The target is a cation-translocating P-type ATPase from Actinomycetota, possibly just one domain of it.

Target sequence: MPATETVRLDVEGMTCASCASRIERVLGKQDGVSEAVINYATGDAKVVFDPDLTGIGSLAEAVDKIGYGIRATEEHPAVPDAEVR

Starting antibody Fv, numbered sequentially along each chain: VH: DVQLQESGPSLVKPSQTLSLTCSVTGDSITDEGWSWIRKFPGNRLEYMGYVAFDGRTFYNPSLKSRISITRDTSKNQYYLDLNSVTTEDTATYYCANRVREYWGQGTLVTVSA VL: DIVLTQSPATLSVTPGNSVSLSCRASQSVYFNLHWYQQKSHESPRLLIKYASTRASGIPSRFRGRGRGTRFRLSINSVETEDFGMYFCQQKSVFQNTFGGGTKLEIK

Modelled complex:
């Protein structure tokens, strides 16, 4: 039975609804992500993921790659991805 | 394989506009964000700005009055324009994707009368 | 305005020995701290992303750690190819800064 985590993150730099849709799609395509929803009005993201397959670092990189960002806060501190040894 | 190549003049006179092109192959520039970074004599790096996947731009505040980053998606190129240059703008200019996994080789631009 | 301070400015080492490079941020950057290597006449090369994750193709002798304001890059058993400049960098949508660099040189 796979374990999942739910995290809420702040999305940085988002100024349009089409940006929100692209960011949702990018997050939802990450290995181990079962749900990614952006609230455009608040700038919040909800992401449900398998922590054995991905982490907040990989999620942040996927959004950063397209030119936007997600920020860790005190309520959901960043956790580095599983590293390549 | 993603490859980036800077092109443009190597010598620019003070008060003119420095204009550079980055040609990208191996990926569409609409799939990522793309950056300009420069290295001054003395090994100091400065992040200049970037264009996001959707064409929106974000600039280093110290350059905001002088910098413009644009792109032409049909040519798969993006551009740097830096206005009103001085000798202090002499640097090696790099293009790189936003996550900086791929870099161009860099082009030295000298600003001299 | 986030300032990154790297120390030492220069680090001399005999190949085979291990070293640790420091980067301090003037305010918390959480895990958004990245490390680059630049050898003479080359473009910068991403080594470590998000404080501790090695970039693709980076040897395991490079390890990053830290969170918040204090970060370190370790190089176990330095090889002759490792000499050059090392930079830390923090980035967000609105703030992107590099540290001043550490020169790693042969003793």
């Amino acid at each position: 039975m796979p374990a999942t985590e739910t995290v809420r993150l702040d999305v940085e730099g988002m100024t349009c609804a089409s940006c929100a849709s692209r960011i949702e799609r990018v997050l939802g395509k990450q290995d181990g992500v079962s749900e990614a929803v952006i609230n455009y009005a608040t700038g919040d993201a909800k992401v449900v993921f398998d922590p054995d397959l991905t982490g907040i670092g990989s999620l942040a990189e996927a959004v950063d790659k397209i030119g936007y960002g997600i920020r860790a806060t005190e309520e959901h501190p960043a956790v580095p991805d599983a590293e390549v040894r | 394989d993603v490859q980036l190549q800077e092109s443009g003049p190597s010598l620019v006179k003070p008060s003119q506009t420095l204009s550079l092109t980055c040609s990208v192959t191996g990926d569409s520039i609409t799939d990522e964000g793309w950056s300009w970074i420069r290295k001054f004599p003395g090994n100091r790096l400065e992040y200049m700005g970037y264009v996001a996947f959707d064409g929106r731009t974000f600039y280093n505040p110290s350059l905001k009055s002088r910098i413009s980053i644009t792109r032409d998606t049909s040519k798969n190129q993006y551009y740097l324009d830096l206005n009103s240059v001085t000798t202090e703008d002499t640097a090696t200019y790099y293009c790189a994707n936003r996550v900086r996994e791929y870099w161009g080789q860099g082009t030295l631009v000298t600003v001299s009368a | 305005d986030i300032v990154l301070t790297q120390s030492p400015a220069t680090l001399s080492v005999t190949p085979g020995n291990s070293v640790s490079l420091s980067c301090r941020a003037s305010q918390s950057v959480y895990f958004n701290l990245h490390w680059y290597q630049q050898k003479s006449h080359e473009s910068p090369r991403l080594l470590i992303k998000y404080a501790s994750t090695r970039a693709s193709g980076i040897p395991s002798r490079f390890r990053g750690r830290g969170r918040g304001t204090r970060f370190r890059l370790s190089i176990n058993s330095v090889e002759t190819e490792d000499f050059g400049m090392y930079f830390c960098q923090q980035k967000s949508v609105f703030q992107n800064t590099f540290g001043g660099g550490t020169k790693l040189e042969i003793k």

Every binding outcome here is computed from a predicted structure, and neither structures nor outcomes are measured.

## Trial 1: VH D54Y

VH D54, in CDR-H2, hydrogen-bonds to target Y68 and rests against it. What happens with VH D54Y?

By the model, the mutant is far less likely to bind than the starting design, so the aspartate stays. The prediction settles on no reliable pose, which leaves the new contacts unknown. One possibility is that a bulky ring cannot fit where the short carboxylate meets the target's tyrosine.

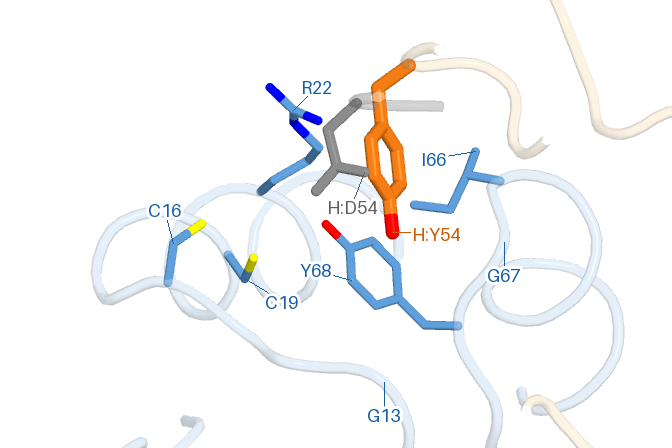
VH D54Y near target R22, I66, G67 and Y68, with the old side chain in gray, the new one in orange and target residues in blue. Only one of the repeated predictions is pictured each time, with dashes for its possible hydrogen bonds; the text counts only contacts that most of the models share.

## Trial 2: VL V93T

In CDR-L3, VL V93 lies against target E12, G13 and Y68, and its backbone hydrogen-bonds to that glutamate. How does the similarly shaped threonine of VL V93T fare?

Binding becomes less likely in the model, and the valine is kept. Threonine only grazes target E12, and VH R56 stops packing against target T15. New contacts, including a salt bridge from VL R67 to target E75, do not compensate. Trading a methyl for a hydroxyl probably spoils a nonpolar fit.

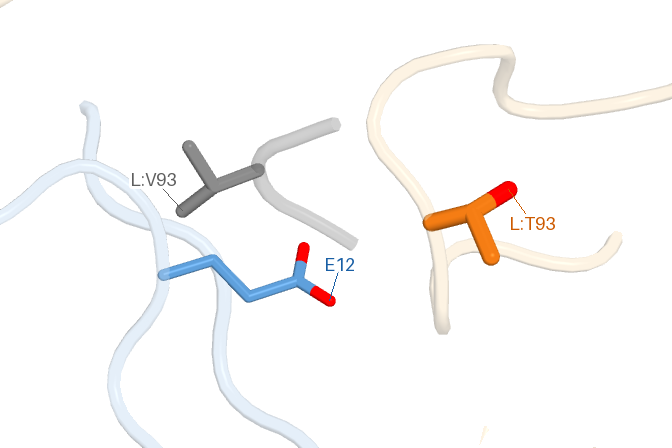
VL V93T beside target E12, with the old binder laid onto the new pose.

## Trial 3: VH G33A

VH G33, in CDR-H1, shares a backbone-to-backbone hydrogen bond with target K65. What does adding a methyl group through VH G33A do?

The design is more likely to bind, by the model, and becomes the best design so far. Alanine keeps the hydrogen bond and also touches target I66. Its methyl plausibly fills a small gap beside this hydrophobic helix residue, and it may also make the loop less flexible.

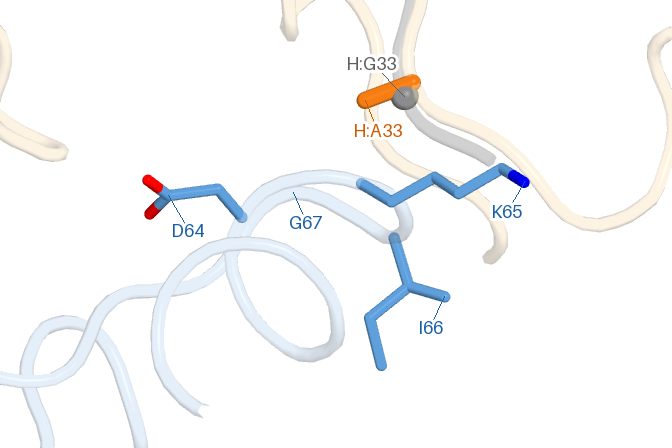
VH G33A with target D64, K65, I66 and G67.

## Trial 4: VL F31M

The ring of VL F31, in CDR-L1, now sits against target I56, A60 and A72. What comes of the flexible side chain introduced by VL F31M?

The modelled likelihood of binding stays about the same, and the mutation is not carried forward. Methionine retains only the contact with target I56, which suggests that the ring's other contacts add little.

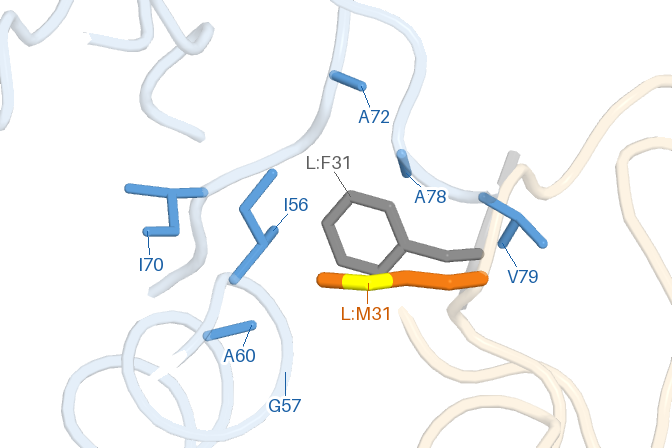
VL F31M among target I56, G57, A60 and A72.

## Trial 5: VH D54Y

With VH A33 in place, VH D54 still hydrogen-bonds to target Y68. How does VH D54Y behave in this setting?

The model makes it far less likely to bind than the best design so far, and it is dropped. Tyrosine merely brushes target R22. VH A33 loses its contact with target I66, and VH F53 its backbone bond to the same residue. VH R56 trades its bond to target T15 for contacts with target G67 and Y68. The larger residue seems both to remove a useful hydrogen bond and to displace its neighbours.

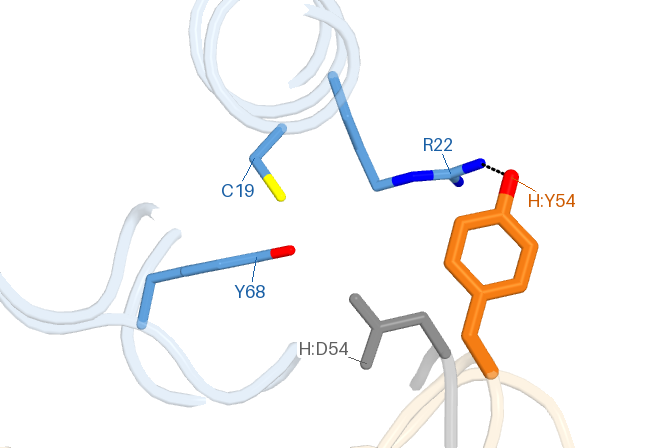
VH D54Y with target C19, R22 and Y68.

## Trial 6: VL F31L

What if VL F31L puts a branched aliphatic side chain where phenylalanine meets target I56, A60 and A72?

The design is about as likely to bind as before, by the model, so phenylalanine remains. Leucine touches target P80 instead, while VL N32 settles against target R71. Together with the methionine result, this suggests that the position accepts several hydrophobic shapes.

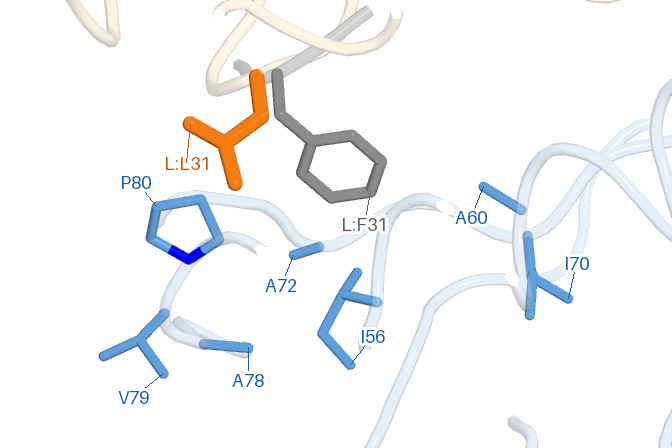
VL F31L near target I56, A60, A72 and P80.

## Trial 7: VL N32H

VL N32, in CDR-L1, makes only glancing contact with I70 and R71 on a target strand. What is the effect of VL N32H?

By the model, binding is more likely, and the mutation joins VH G33A in the best design so far. Histidine lies against target R71. Its flat ring may offer the arginine a broader surface than the small amide does.

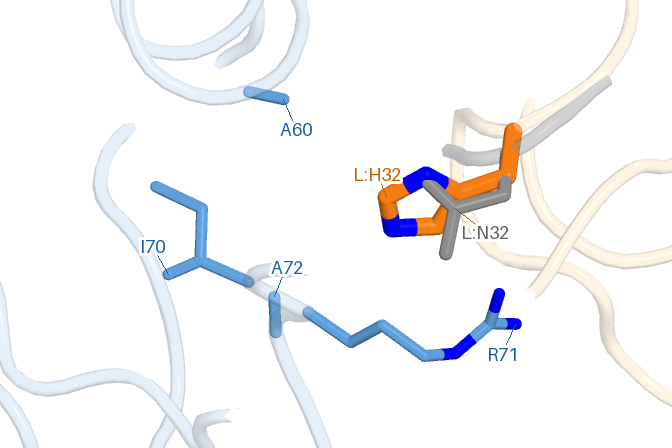
VL N32H with target A60, I70, R71 and A72.

## Trial 8: VL S92F

VL S92, in CDR-L3, also touches target R71. How does the design respond to a ring here, with VL S92F?

It is less likely to bind, by the model, and serine stays. Phenylalanine still touches target R71, and both VH R98 and VL K91 gain contacts with target D64. However, VL V93 loses its backbone bond to target E12 and its packing against target E12 and Y68. The added bulk probably pushes this neighbouring valine out of place.

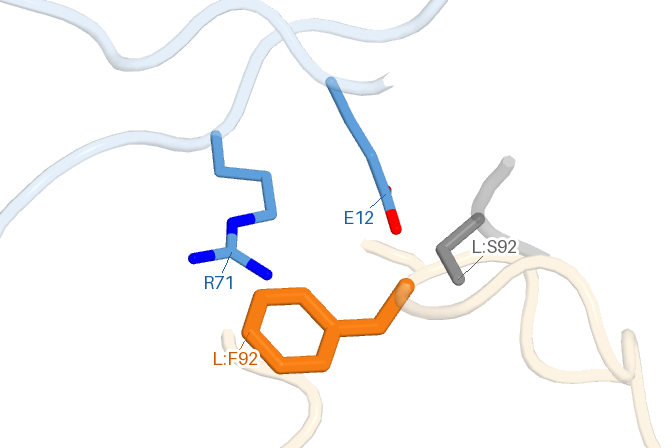
VL S92F with target E12 and R71.

## Trial 9: VL K91T

At this stage VL K91, in CDR-L3, makes a backbone hydrogen bond to target R71. What follows from shortening it and removing its charge with VL K91T?

The model rates binding as less likely, so the lysine is retained. Threonine has no lasting contact with the target. CDR-H2 also shifts: VH A52 leaves target G67, VH D54 stops packing against target Y68, and VH R56 moves from target G13 to G67 and Y68. Lysine may help orient the whole Fv, perhaps through the salt bridge it forms with target D64 in some predictions.

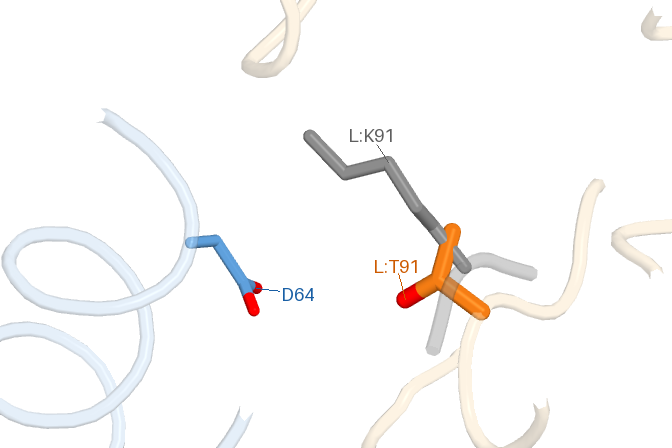
VL K91T beside target D64.

## Trial 10: VH V99T

VH V99, in CDR-H3, leans on D64 and K65 of a target helix. Does the hydroxyl added by VH V99T matter?

The predicted chance of binding hardly moves, and valine is kept. Threonine touches the same two residues, and VL K91 gains a salt bridge to target D64. Unlike VL position 93, this site seems to tolerate the swap, perhaps because both its target partners are charged.

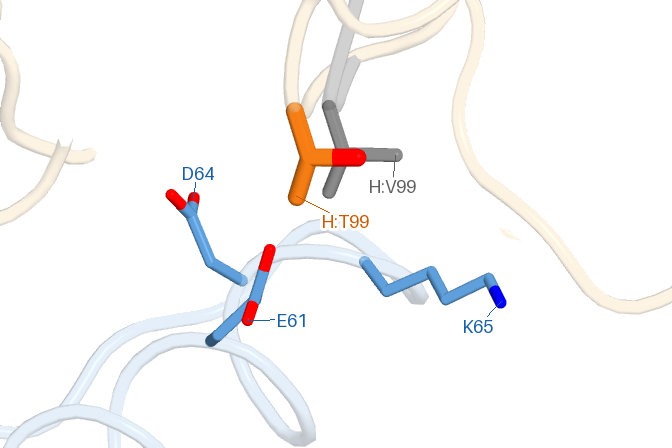
VH V99T with target E61, D64 and K65.

## Trial 11: VL Y30Q

VL Y30, in CDR-L1, lies across target A72 and T73 and hydrogen-bonds to the backbone of target E74. Where does VL Y30Q lead?

It gives a design that is more likely to bind, by the model, and it is carried forward with VH G33A and VL N32H. Glutamine touches target A72 and hydrogen-bonds to its backbone, while VL V29 gains a backbone bond to target R71. The slimmer polar side chain may let the loop sit closer along the target strand.

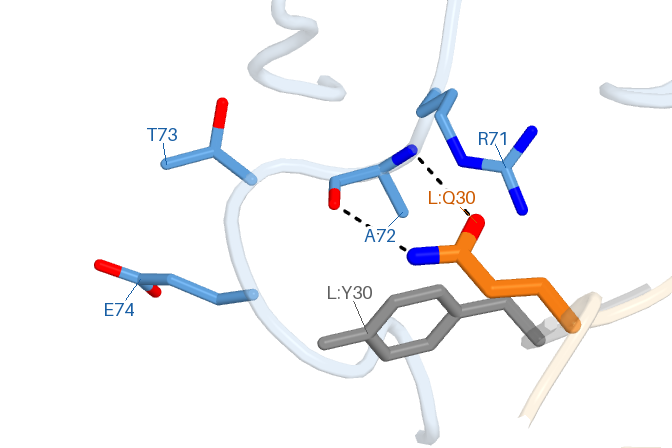
VL Y30Q alongside target R71, A72, T73 and E74.

## Trial 12: VL K91S

In the best design so far, VL K91 only skims target D64 and R71. What happens when VL K91S replaces it with a small polar residue?

Binding is less likely in the model, and the mutation is set aside. Serine makes faint contact with target D64. VH A52 comes away from target G67 and Y68, VH D54 loses its packing against that tyrosine, and VH R56 gains contacts with both target residues. Two short, neutral replacements now disturb CDR-H2 similarly, suggesting that lysine's length or charge matters more than its direct contacts imply.

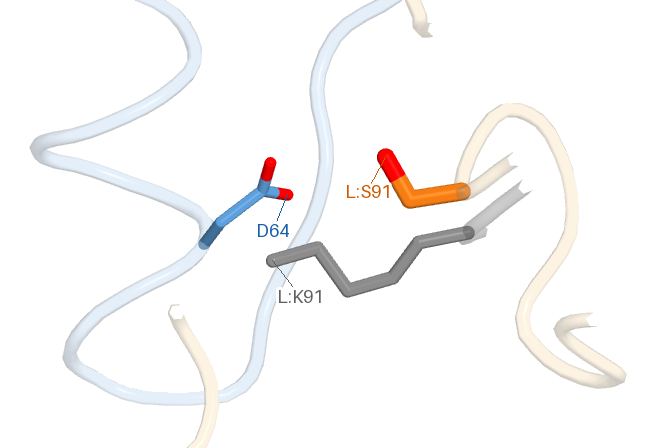
VL K91S beside target D64.

## Trial 13: VL S52T

VL S52, in CDR-L2, has no consistent contact with the target. Does VL S52T change anything?

By the model, the design is about equally likely to bind, and serine stays. Threonine does not engage the target either, so its extra methyl presumably has nothing to act on.

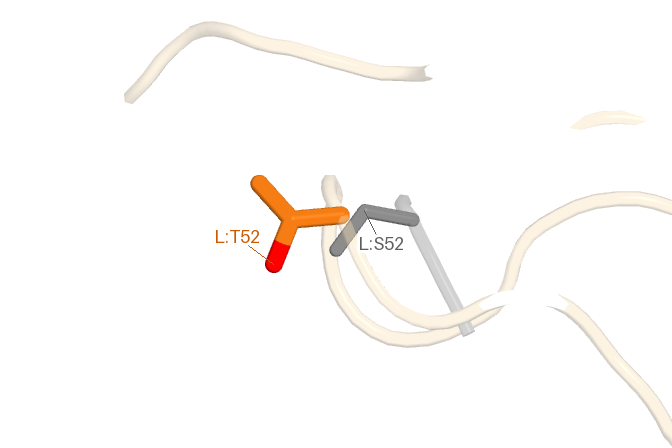
VL S52T, with no target residue close enough to be drawn.

## Trial 14: VH Y50F

VH Y50, in CDR-H2, rests on target G67 and hydrogen-bonds to its backbone. What does removing the hydroxyl with VH Y50F do?

It leaves the modelled likelihood of binding roughly unchanged and is not adopted. The ring still covers target G67, but the hydrogen bond is gone, and VH A52 and VH F58 lose contact with target Y68. The hydroxyl appears dispensable, perhaps because its bond only repays the cost of shedding water.

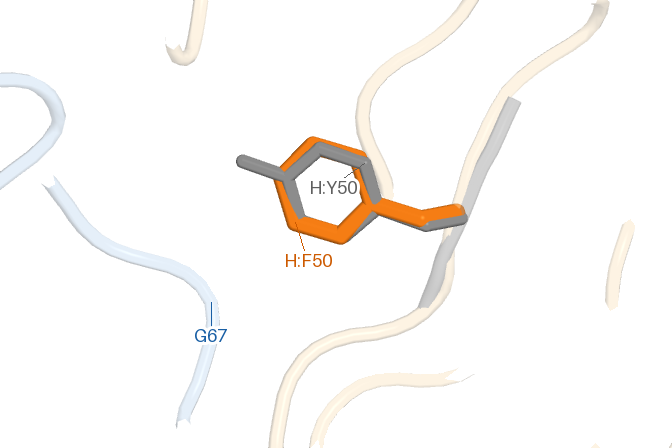
VH Y50F next to target G67.

## Trial 15: VL V29A

The backbone of VL V29, in CDR-L1, hydrogen-bonds to target R71. How does trimming its side chain with VL V29A turn out?

The model finds binding about as likely as before, so valine remains. Alanine makes no stable target contact, and VL Q30 takes over from VL H32 in packing against target R71. The loop seems able to meet this arginine in more than one way.

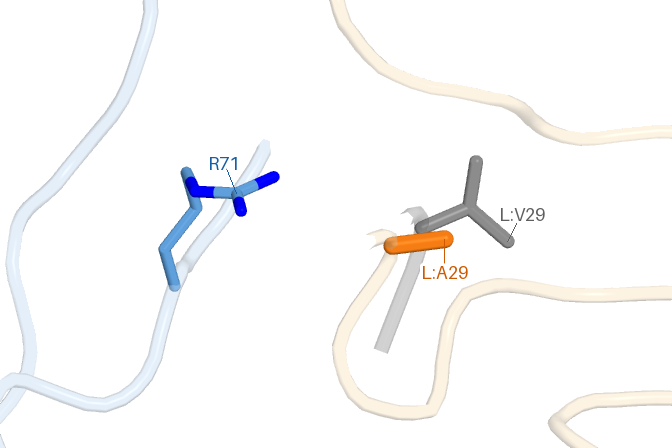
VL V29A near target R71.

## Trial 16: VL S28N

VL S28, also in CDR-L1, just reaches target R71. What does the larger side chain of VL S28N bring?

Predicted binding is neither clearly more nor less likely, and serine is retained. Asparagine brushes target E75 instead. Exchanging one marginal contact for another at the interface's edge probably counts for little.

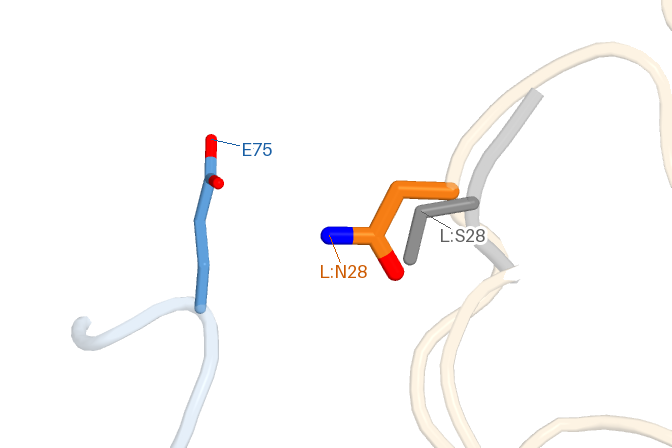
VL S28N near target E75.

## Trial 17: VH V99I

VH V99 still sits against target D64 and K65. What if VH V99I lengthens it by one carbon?

The chance of binding is much the same, by the model, and valine stays. Isoleucine keeps both contacts and also reaches target E61. Extra nonpolar surface apparently earns little on this charged face of the helix.

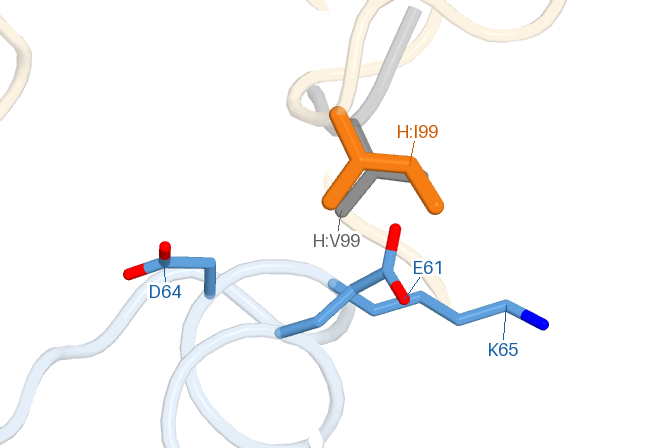
VH V99I with target E61, D64 and K65.

## Trial 18: VH F53I

VH F53, in CDR-H2, nestles against target R22, I66 and Y68 and shares a backbone-to-backbone hydrogen bond with target I66. What is the result of VH F53I?

The mutant is about as likely to bind as the best design so far, by the model, and is not kept. Isoleucine preserves the backbone bond and the contacts with target R22 and I66. VH positions 52 to 54 stop packing against target Y68, and VH D31 loses its salt bridge to target R22. The contacts do not explain why these losses cost so little.

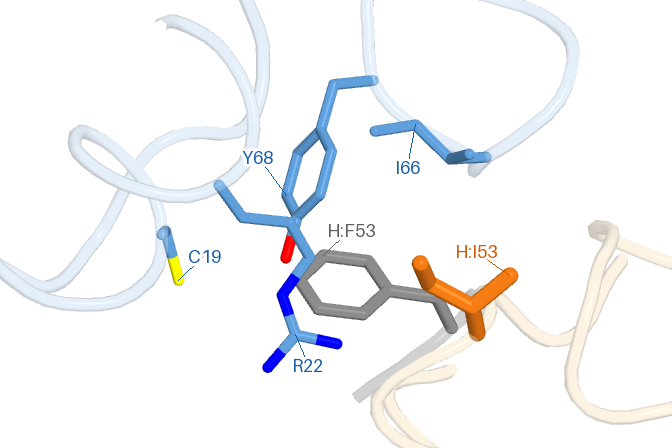
VH F53I among target C19, R22, I66 and Y68.

## The best design overall

The best design combines VH G33A, VL N32H and VL Y30Q. By the model, it is far more likely to bind than the starting design, and its interface is predicted with confidence.

Final sequence: VH: DVQLQESGPSLVKPSQTLSLTCSVTGDSITDEAWSWIRKFPGNRLEYMGYVAFDGRTFYNPSLKSRISITRDTSKNQYYLDLNSVTTEDTATYYCANRVREYWGQGTLVTVSA VL: DIVLTQSPATLSVTPGNSVSLSCRASQSVQFHLHWYQQKSHESPRLLIKYASTRASGIPSRFRGRGRGTRFRLSINSVETEDFGMYFCQQKSVFQNTFGGGTKLEIK

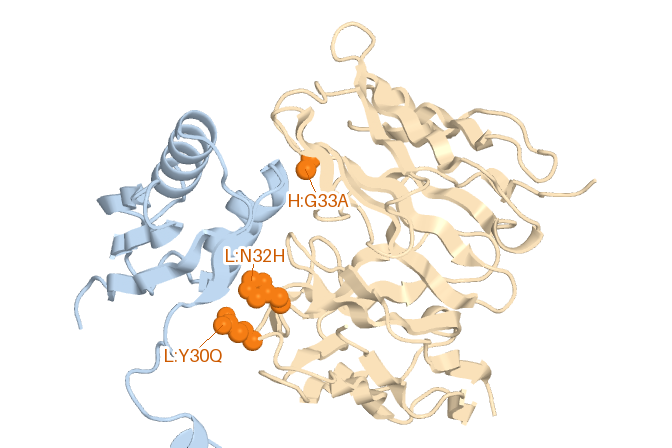
The whole final complex, with the target in pale blue, the binder in pale orange and the side chains that differ from the start as orange spheres.

## What does this target want from a binder?

The predictions favor a close VH fit along target K65 to Y68. That means alanine at VH 33 against target I66, backbone hydrogen bonds from VH 33 and VH 53, and a short aspartate at VH 54 bonded to target Y68.

Along the target strand from I70 to A72, they favor polar side chains that can both pack and hydrogen-bond. In the final design, VL Q30 bonds to the backbone of target A72, while VL H32 lies against target R71 and bonds to the backbone of target I70. In CDR-L3, they favor lysine at VL 91, a small serine at VL 92 and valine at VL 93, beside target E12 and Y68. Salt bridges from VH R98 to target D64 and from VL K49 to target E61 complement the acidic helix, though no trial tests them.

The model is largely indifferent to the hydrophobic swaps tried at VL 31 and VH 53, and to the modest changes at VH 50, VH 99, VL 28, VL 29 and VL 52. It disfavors tyrosine at VH 54 most strongly, and also phenylalanine at VL 92, threonine at VL 93 and short, neutral residues at VL 91.